Q: The target is a DsrE family protein from Levilactobacillus: MKLGVILESKDPETVWNALRFGVAGLEAGHAVHLFLMGGGVELATAGNARYDVTGELTRFETAGGTVLACGTCLKNRHLPSSPDCPAGTMTDCVDLVVWADKTVTF

The starting nanobody, numbered sequentially along its chain, is: QLQLVESGGGLVQAGGSLRLSCTASGSTYTMGWFRQGPGKEREFVAYINVDGGKTYYADSVKGRFTISRDNAKNTLYLQMNSLKSEDTAVYYCAATDAKDKYGDPVWGKGTRVTVSS

Structure prediction before any mutation:
């Protein structure tokens, strides 16, 4: 099954659970692609001592999960893109939804 | 079309060791092992990233199984040590095509492992 995950929040627990959902999907043998928009583009700094976002992101990427971030949302926050989290467009988000069998927003 | 062929399954006594291989017909991105025991749903065993630098295991096999890959041979390995009866399953190789790392994973037909007491 193809799962599209959209993350709109920088809340540490929300980000952590979005990544946990993604990892569980990958462990079930699904393909999982994650699109970041709004507060979600702050994913790299969202974690804390209670919610280990960095650890979950590492598991997600090791298992073949992919991440794409809204370029406009990054620009509005003066945040860079990276090779591991490249910038994308709203067209890419639509393409993710069309690609997916199911989508989930966090 | 990327194709995967598992080998190395067989009958082994509890406490023993076995090494599974999976040969891919072309270059692969992420690769992994899954297994399906009698009367059970297929479950995750291990993942390895494209260059082999990062690995990730199910809790039930951590410390006993080691995933590795040889990209020059397009081959994935699973070294299984300290085997238990609950490790009895058909073991499946999964991989994504390096030419389409965002595509659906491809699956092998599986290799049977039976662990006897």
């Amino acid at each position: 099954m193809k799962l599209g995950v959209i993350l709109e929040s920088k809340d540490p627990e929300t980000v952590w659970n979005a990544l946990r959902f993604g990892v569980a999907g990958l462990e079930a043998g699904h393909a999982v692609h994650l699109f970041l928009m709004g507060g979600g583009v702050e994913l790299a700094t969202a974690g804390n001592a209670r919610y280990d976002v960095t650890g979950e992101l590492t598991r997600f990427e090791t298992a073949g999960g992919t991440v794409l971030a809204c370029g406009t949302c990054l620009k509005n926050r003066h945040l860079p893109s990276s090779p591991d989290c490249p910038a994308g467009t709203m067209t890419d988000c639509v393409d993710l939804v069309v690609w997916a069998d199911k989508t989930v927003t966090f | 079309q990327l194709q995967l062929v598992e080998s190395g399954g067989g009958l082994v006594q509890a406490g023993g060791s076995l090494r599974l291989s999976c040969t891919a017909s072309g270059s692969t991105y992420t690769m992994g092992w899954f297994r399906q025991g009698p009367g059970k749903e297929r479950e995750f065993v291990a993942y390895i990233n494209v260059d082999g630098g990062k690995t990730y295991y199910a809790d039930s096999v951590k410390g006993r199984f080691t995933i590795s890959r040889d990209n020059a041979k397009n081959t994935l390995y699973l070294q299984m040590n300290s085997l238990k009866s609950e490790d009895t399953a058909v073991y499946y190789c999964a991989a994504t095509d390096a030419k389409d790392k965002y595509g659906d994973p491809v699956w092998g037909k599986g290799t049977r492992v039976t662990v006897s007491s």

A: Every structure and effect described here comes from computational prediction, not measurement.

Q: What does the first step, T96->K in the binder, do?

A: Predicted affinity is higher, so this variant becomes the reference, the best design so far. The threonine has no stable contact, whereas the longer lysine hydrogen-bonds to the backbone of target G64.

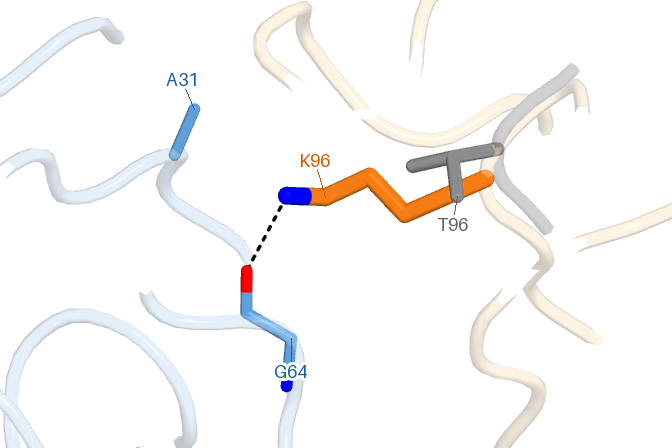
T96->K near target A31 and G64, with the old side chain gray, the new one orange and target residues blue. The close-ups each come from a single predicted structure, whose polar contacts are dashed; some don't hold up in repeat predictions, and the text doesn't count them.

Q: And adding P105->R?

A: It is predicted to improve binding and is kept. Proline only grazes target G29. Arginine hydrogen-bonds to the backbone of target L26, H30 and A63 and rests against L26 and G64. Its multiple donors probably suit these backbone oxygens, though the binder also shifts and other contacts change.

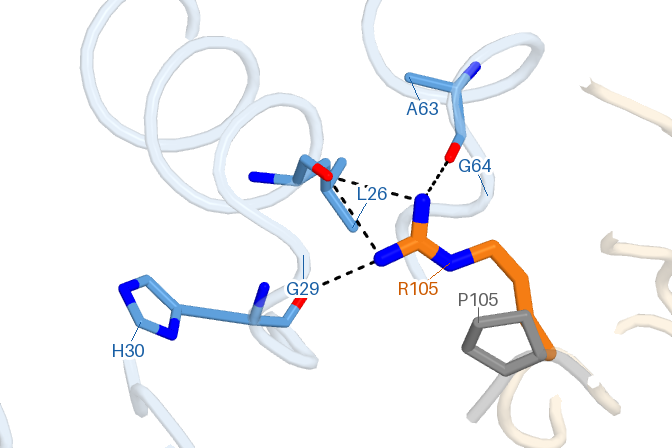
P105->R overlaid in the new pose, with target L26, G29, H30, A63 and G64.

Q: What about T30->S, A98->P and Y102->F together?

A: Predicted affinity is much lower, and the reference stands. The binder sits differently: its residue 30 loses target T62, while residue 102 leaves target T66, P83 and P86 for H33, D95, L96 and W99. Binder residue 98 makes no lasting contact either way. No single mutation can be blamed.

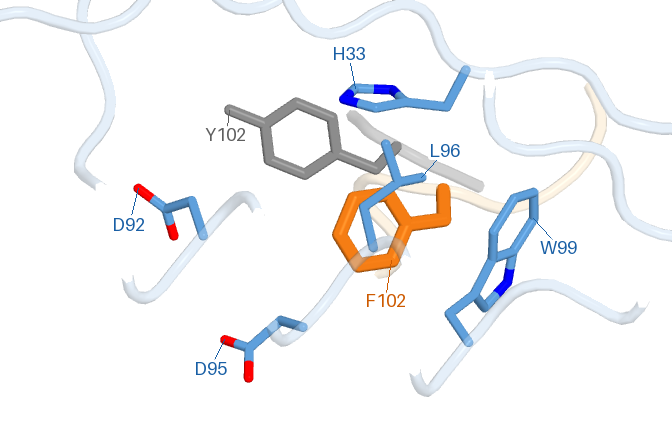
Y102->F overlaid in the new pose, with target H33, D92, D95, L96 and W99.

Q: And K96->T with A98->P and Y102->F?

A: This set is predicted to improve binding and becomes the reference. Binder residue 96 gives up hydrogen bonds to target G65 and T66, and the pose shifts. Binder F102 lies against target H33, D95, L96 and W99, a plausible home for a ring, keeping its backbone bond to T66. Binder P98 has no steady partner. The previous variant shares P98 and F102, so the difference lies at binder positions 30, 96 or both.

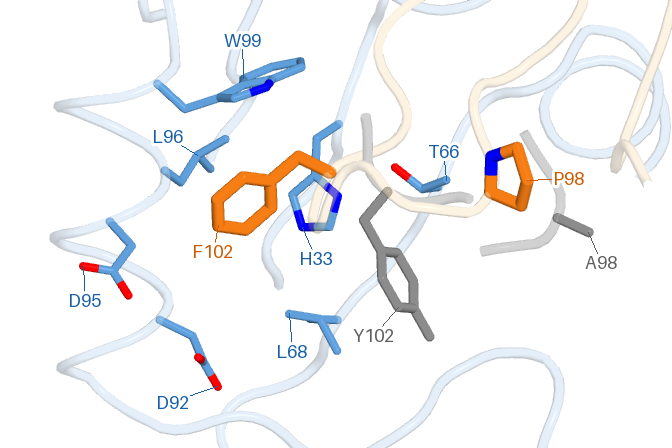
Y102->F and A98->P overlaid in the new pose, near target H33, T66, L96 and W99.

Q: How do T30->S and F102->Y fare?

A: Predicted affinity is higher, and both carry forward. Binder residue 30 trades packing against target A63 and G64 for hydrogen bonds to the backbone of E61 and T62. Binder Y102 keeps the ring contacts and adds a bond to the backbone of target D92. Either gain may outweigh the lost salt bridge between binder K101 and target D95.

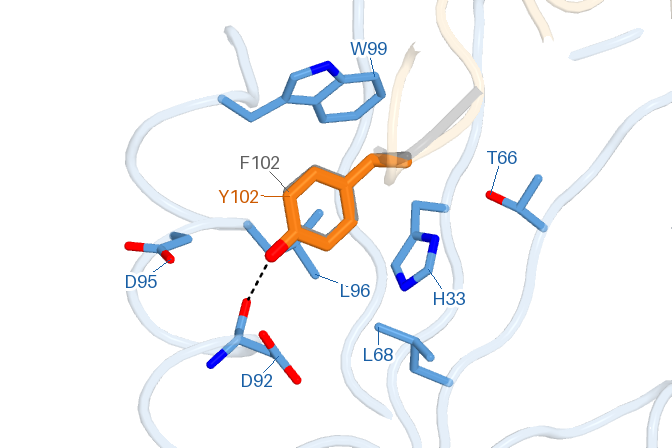
F102->Y among target H33, T66, D92, D95, L96 and W99.

Q: What does D104->H do?

A: It is predicted to impair binding severely and is dropped. The aspartate lies against target K2, while the variant cannot be placed reliably. Losing a negative charge beside that lysine is a plausible cause, as is histidine's bulk.

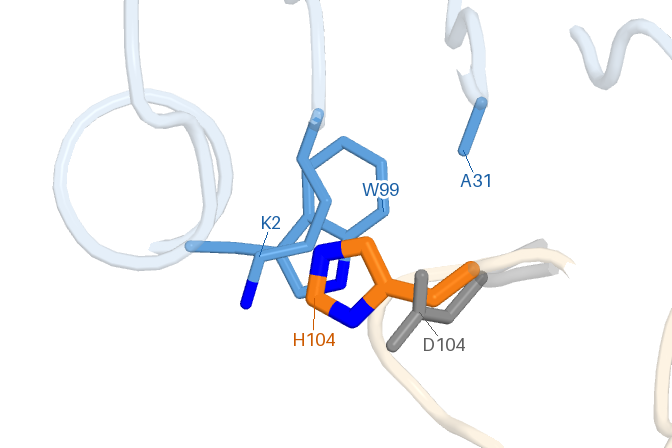
D104->H on the reference pose, with target K2, A31 and W99.

Q: What about N49->Y, K101->V and R105->D?

A: Predicted affinity is far lower, with no dependable pose. In the reference, which stays, binder N49 touches target T62, binder K101 forms a salt bridge with target D92, and binder R105 bonds to the target backbone. Valine cannot form that bridge, nor aspartate donate those bonds, but the mutations' shares are unknown.

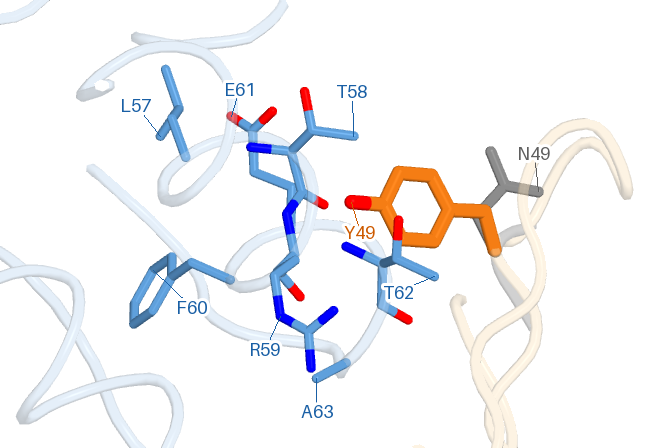
N49->Y on the reference pose, beside target L57 through A63.

Q: And T96->Y?

A: Much lower predicted affinity leaves the reference unchanged. The threonine by now hydrogen-bonds to the backbone of target G64; with tyrosine, the binder's placement is uncertain. Since lysine is accommodated in an earlier pose, the trouble may be fitting a rigid ring into this one.

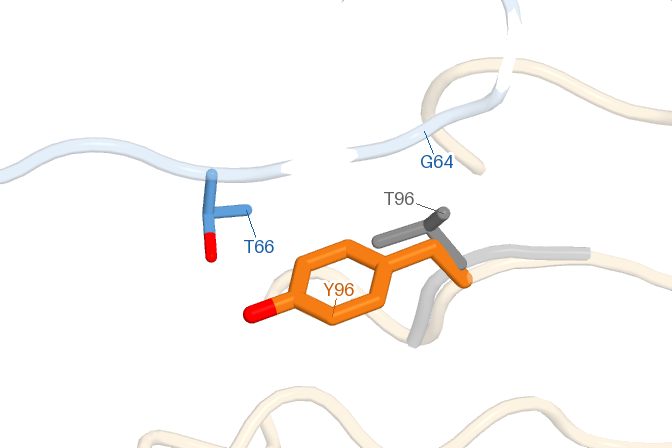
T96->Y on the reference pose, with target G64 and T66.

Q: What happens with S30->T and K54->R?

A: The pair is predicted to impair binding and is not kept. Binder residue 30 swaps its hydrogen bonds for packing against target A63 and G64. Binder residue 54 keeps target T58 but loses T62, as do binder N49 and Y56. A looser fit along this helix may be responsible, through either mutation.

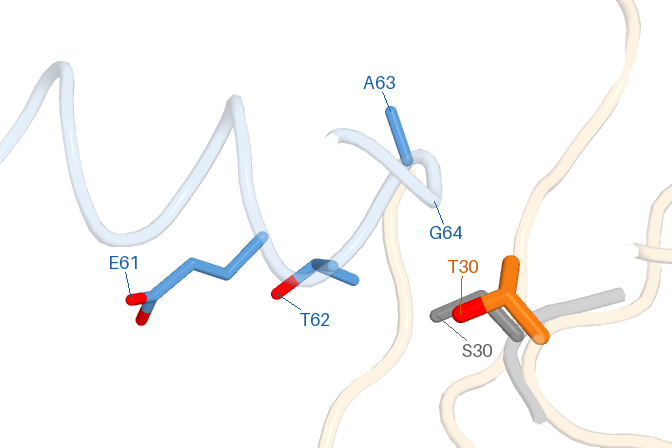
S30->T beside target E61, T62, A63 and G64.

Q: How about S30->R, Y47->H and Y102->R?

A: Together they are predicted to impair binding greatly, so the reference holds. No trustworthy pose emerges. Besides replacing binder S30 and Y102, this step removes Y47, which bonds to the backbone of target L26 and touches T62 and A63. Several anchors are probably disturbed at once.

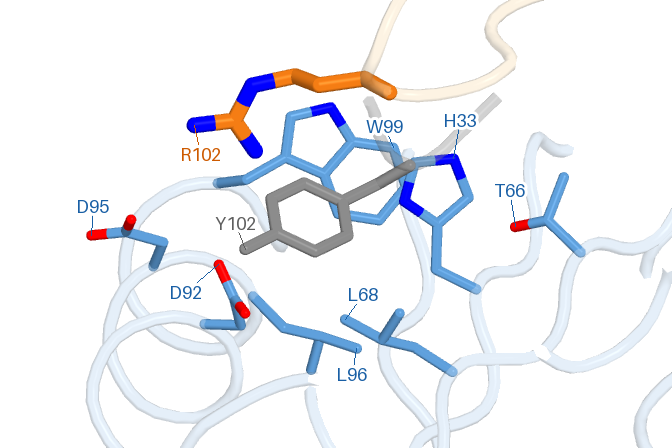
Y102->R among target H33, D92, D95, L96 and W99.

Q: And K54->R with D100->R?

A: Predicted affinity is much lower, and both are discarded. Binder K54 lies against target T58 and T62, and binder D100 hydrogen-bonds to target W99; the variant's contacts are unresolved. Arginine cannot accept a bond from tryptophan as aspartate can, which may matter, though that mutation is not isolated.

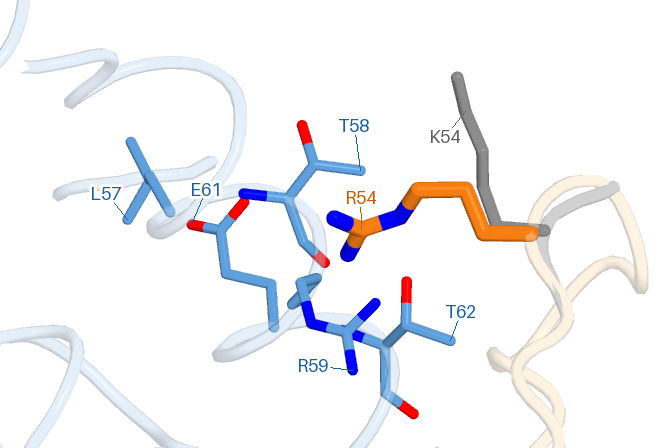
K54->R on the reference pose, near target T58, R59, E61 and T62.

Q: What does T55->S do?

A: Predicted affinity is about the same, and the reference keeps threonine. Either side chain only brushes target T62, so the methyl group seems to matter little, despite small contact changes elsewhere.

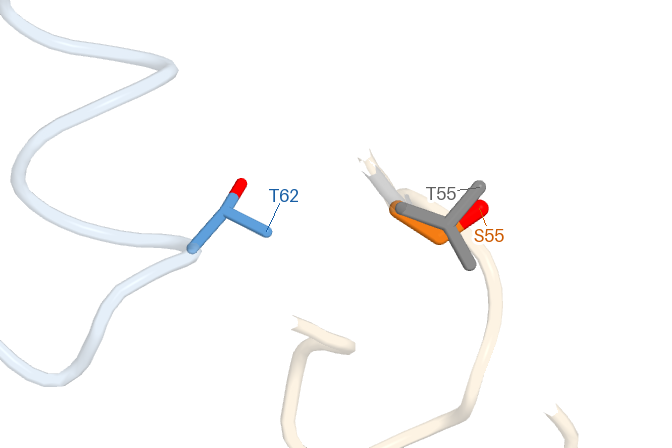
T55->S beside target T62.

Q: What about S30->I, I48->R and Y102->G?

A: They are predicted to impair binding sharply and are set aside, with no reliable placement. Isoleucine lacks the hydroxyl that suits target E61 and T62, and glycine has no ring to lay against target H33 and W99. Binder I48 hardly meets the target, but a charge there might disturb the nanobody's fold.

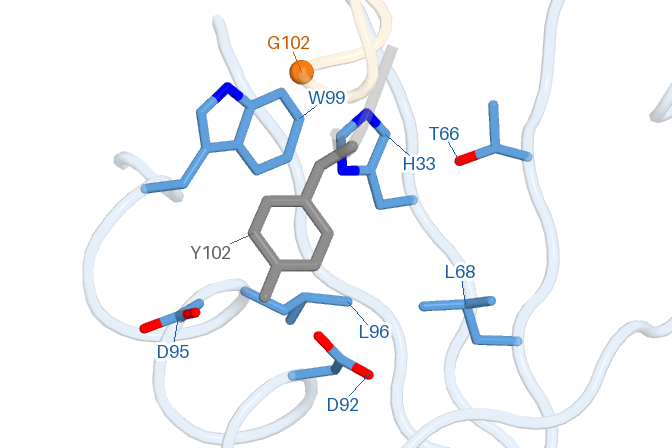
Y102->G among target H33, T66, D95, L96 and W99.

Q: And D100->I, Y102->F and R105->L?

A: Predicted affinity is far lower, the pose is uncertain, and the reference remains. These nonpolar side chains cannot reproduce the hydrogen bonds to target W99 or the backbone of D92, L26, H30 and A63. Binder F102 appears in an earlier reference, so the other two mutations are likelier causes.

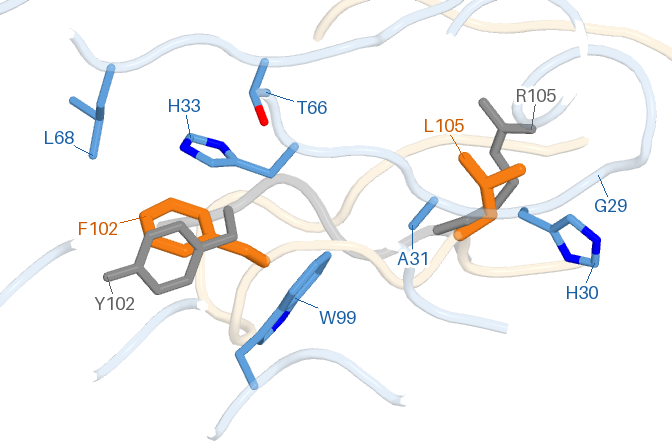
Y102->F and R105->L on the reference pose, near target G29, H30, H33 and W99.

Q: How do Y56->L, D100->L and Y102->S fare?

A: This set is predicted to impair binding heavily and is not adopted. Binder Y56 hydrogen-bonds to target E27 and lies along R59, T62 and A63, while binder D100 and Y102 both meet target W99. The new contacts cannot be established, but losing rings and polar groups across both patches probably contributes.

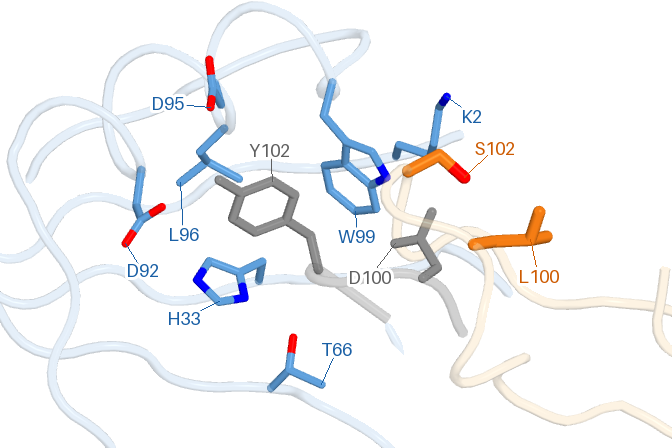
Y102->S and D100->L on the reference pose, near target K2, H33, D95 and W99.

Q: What about Y102->A?

A: Predicted affinity is much lower, so tyrosine stays. Alanine loses the packing against target H33, D95, L96 and W99 and the bonds to T66 and D92, making only a backbone bond to K2. Binder D100 also loses its bond to target W99. As a lone mutation, this suggests the ring anchors the surrounding loop.

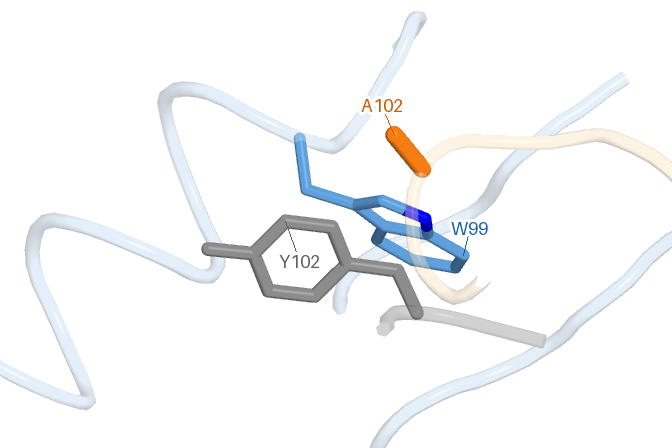
Y102->A overlaid in the new pose, with target W99.

Q: Which design is best overall?

A: The reference from step five, whose predicted affinity is far higher than the starting design's, with a confidently modelled interface. It carries T30->S, A98->P and P105->R: QLQLVESGGGLVQAGGSLRLSCTASGSTYSMGWFRQGPGKEREFVAYINVDGGKTYYADSVKGRFTISRDNAKNTLYLQMNSLKSEDTAVYYCAATDPKDKYGDRVWGKGTRVTVSS

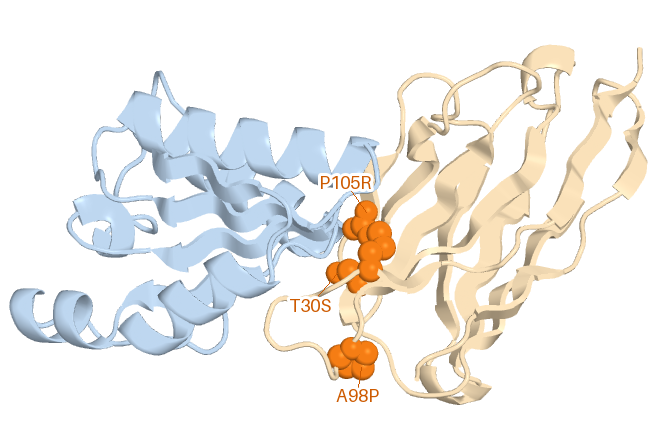
The whole final complex, target pale blue and binder pale orange, with side chains that differ from the start as orange spheres.

Q: What does this target want from a binder?

A: The predictions favor hydrogen bonds to its backbone, plus an aromatic anchor. Single mutations support arginine at binder position 105, reaching target L26, H30 and A63; tyrosine at 102, against target H33, D95, L96 and W99; and aspartate at 104, beside target K2.

Combined mutations suggest, less firmly, keeping binder S30, Y47, K54 and Y56 along the target helix around T62, binder D100 by target W99, and binder K101 by target D92. In this pose, the predictions disfavor tyrosine at binder position 96, removing the ring at 102, and trading hydrogen-bonding side chains for nonpolar ones across that loop.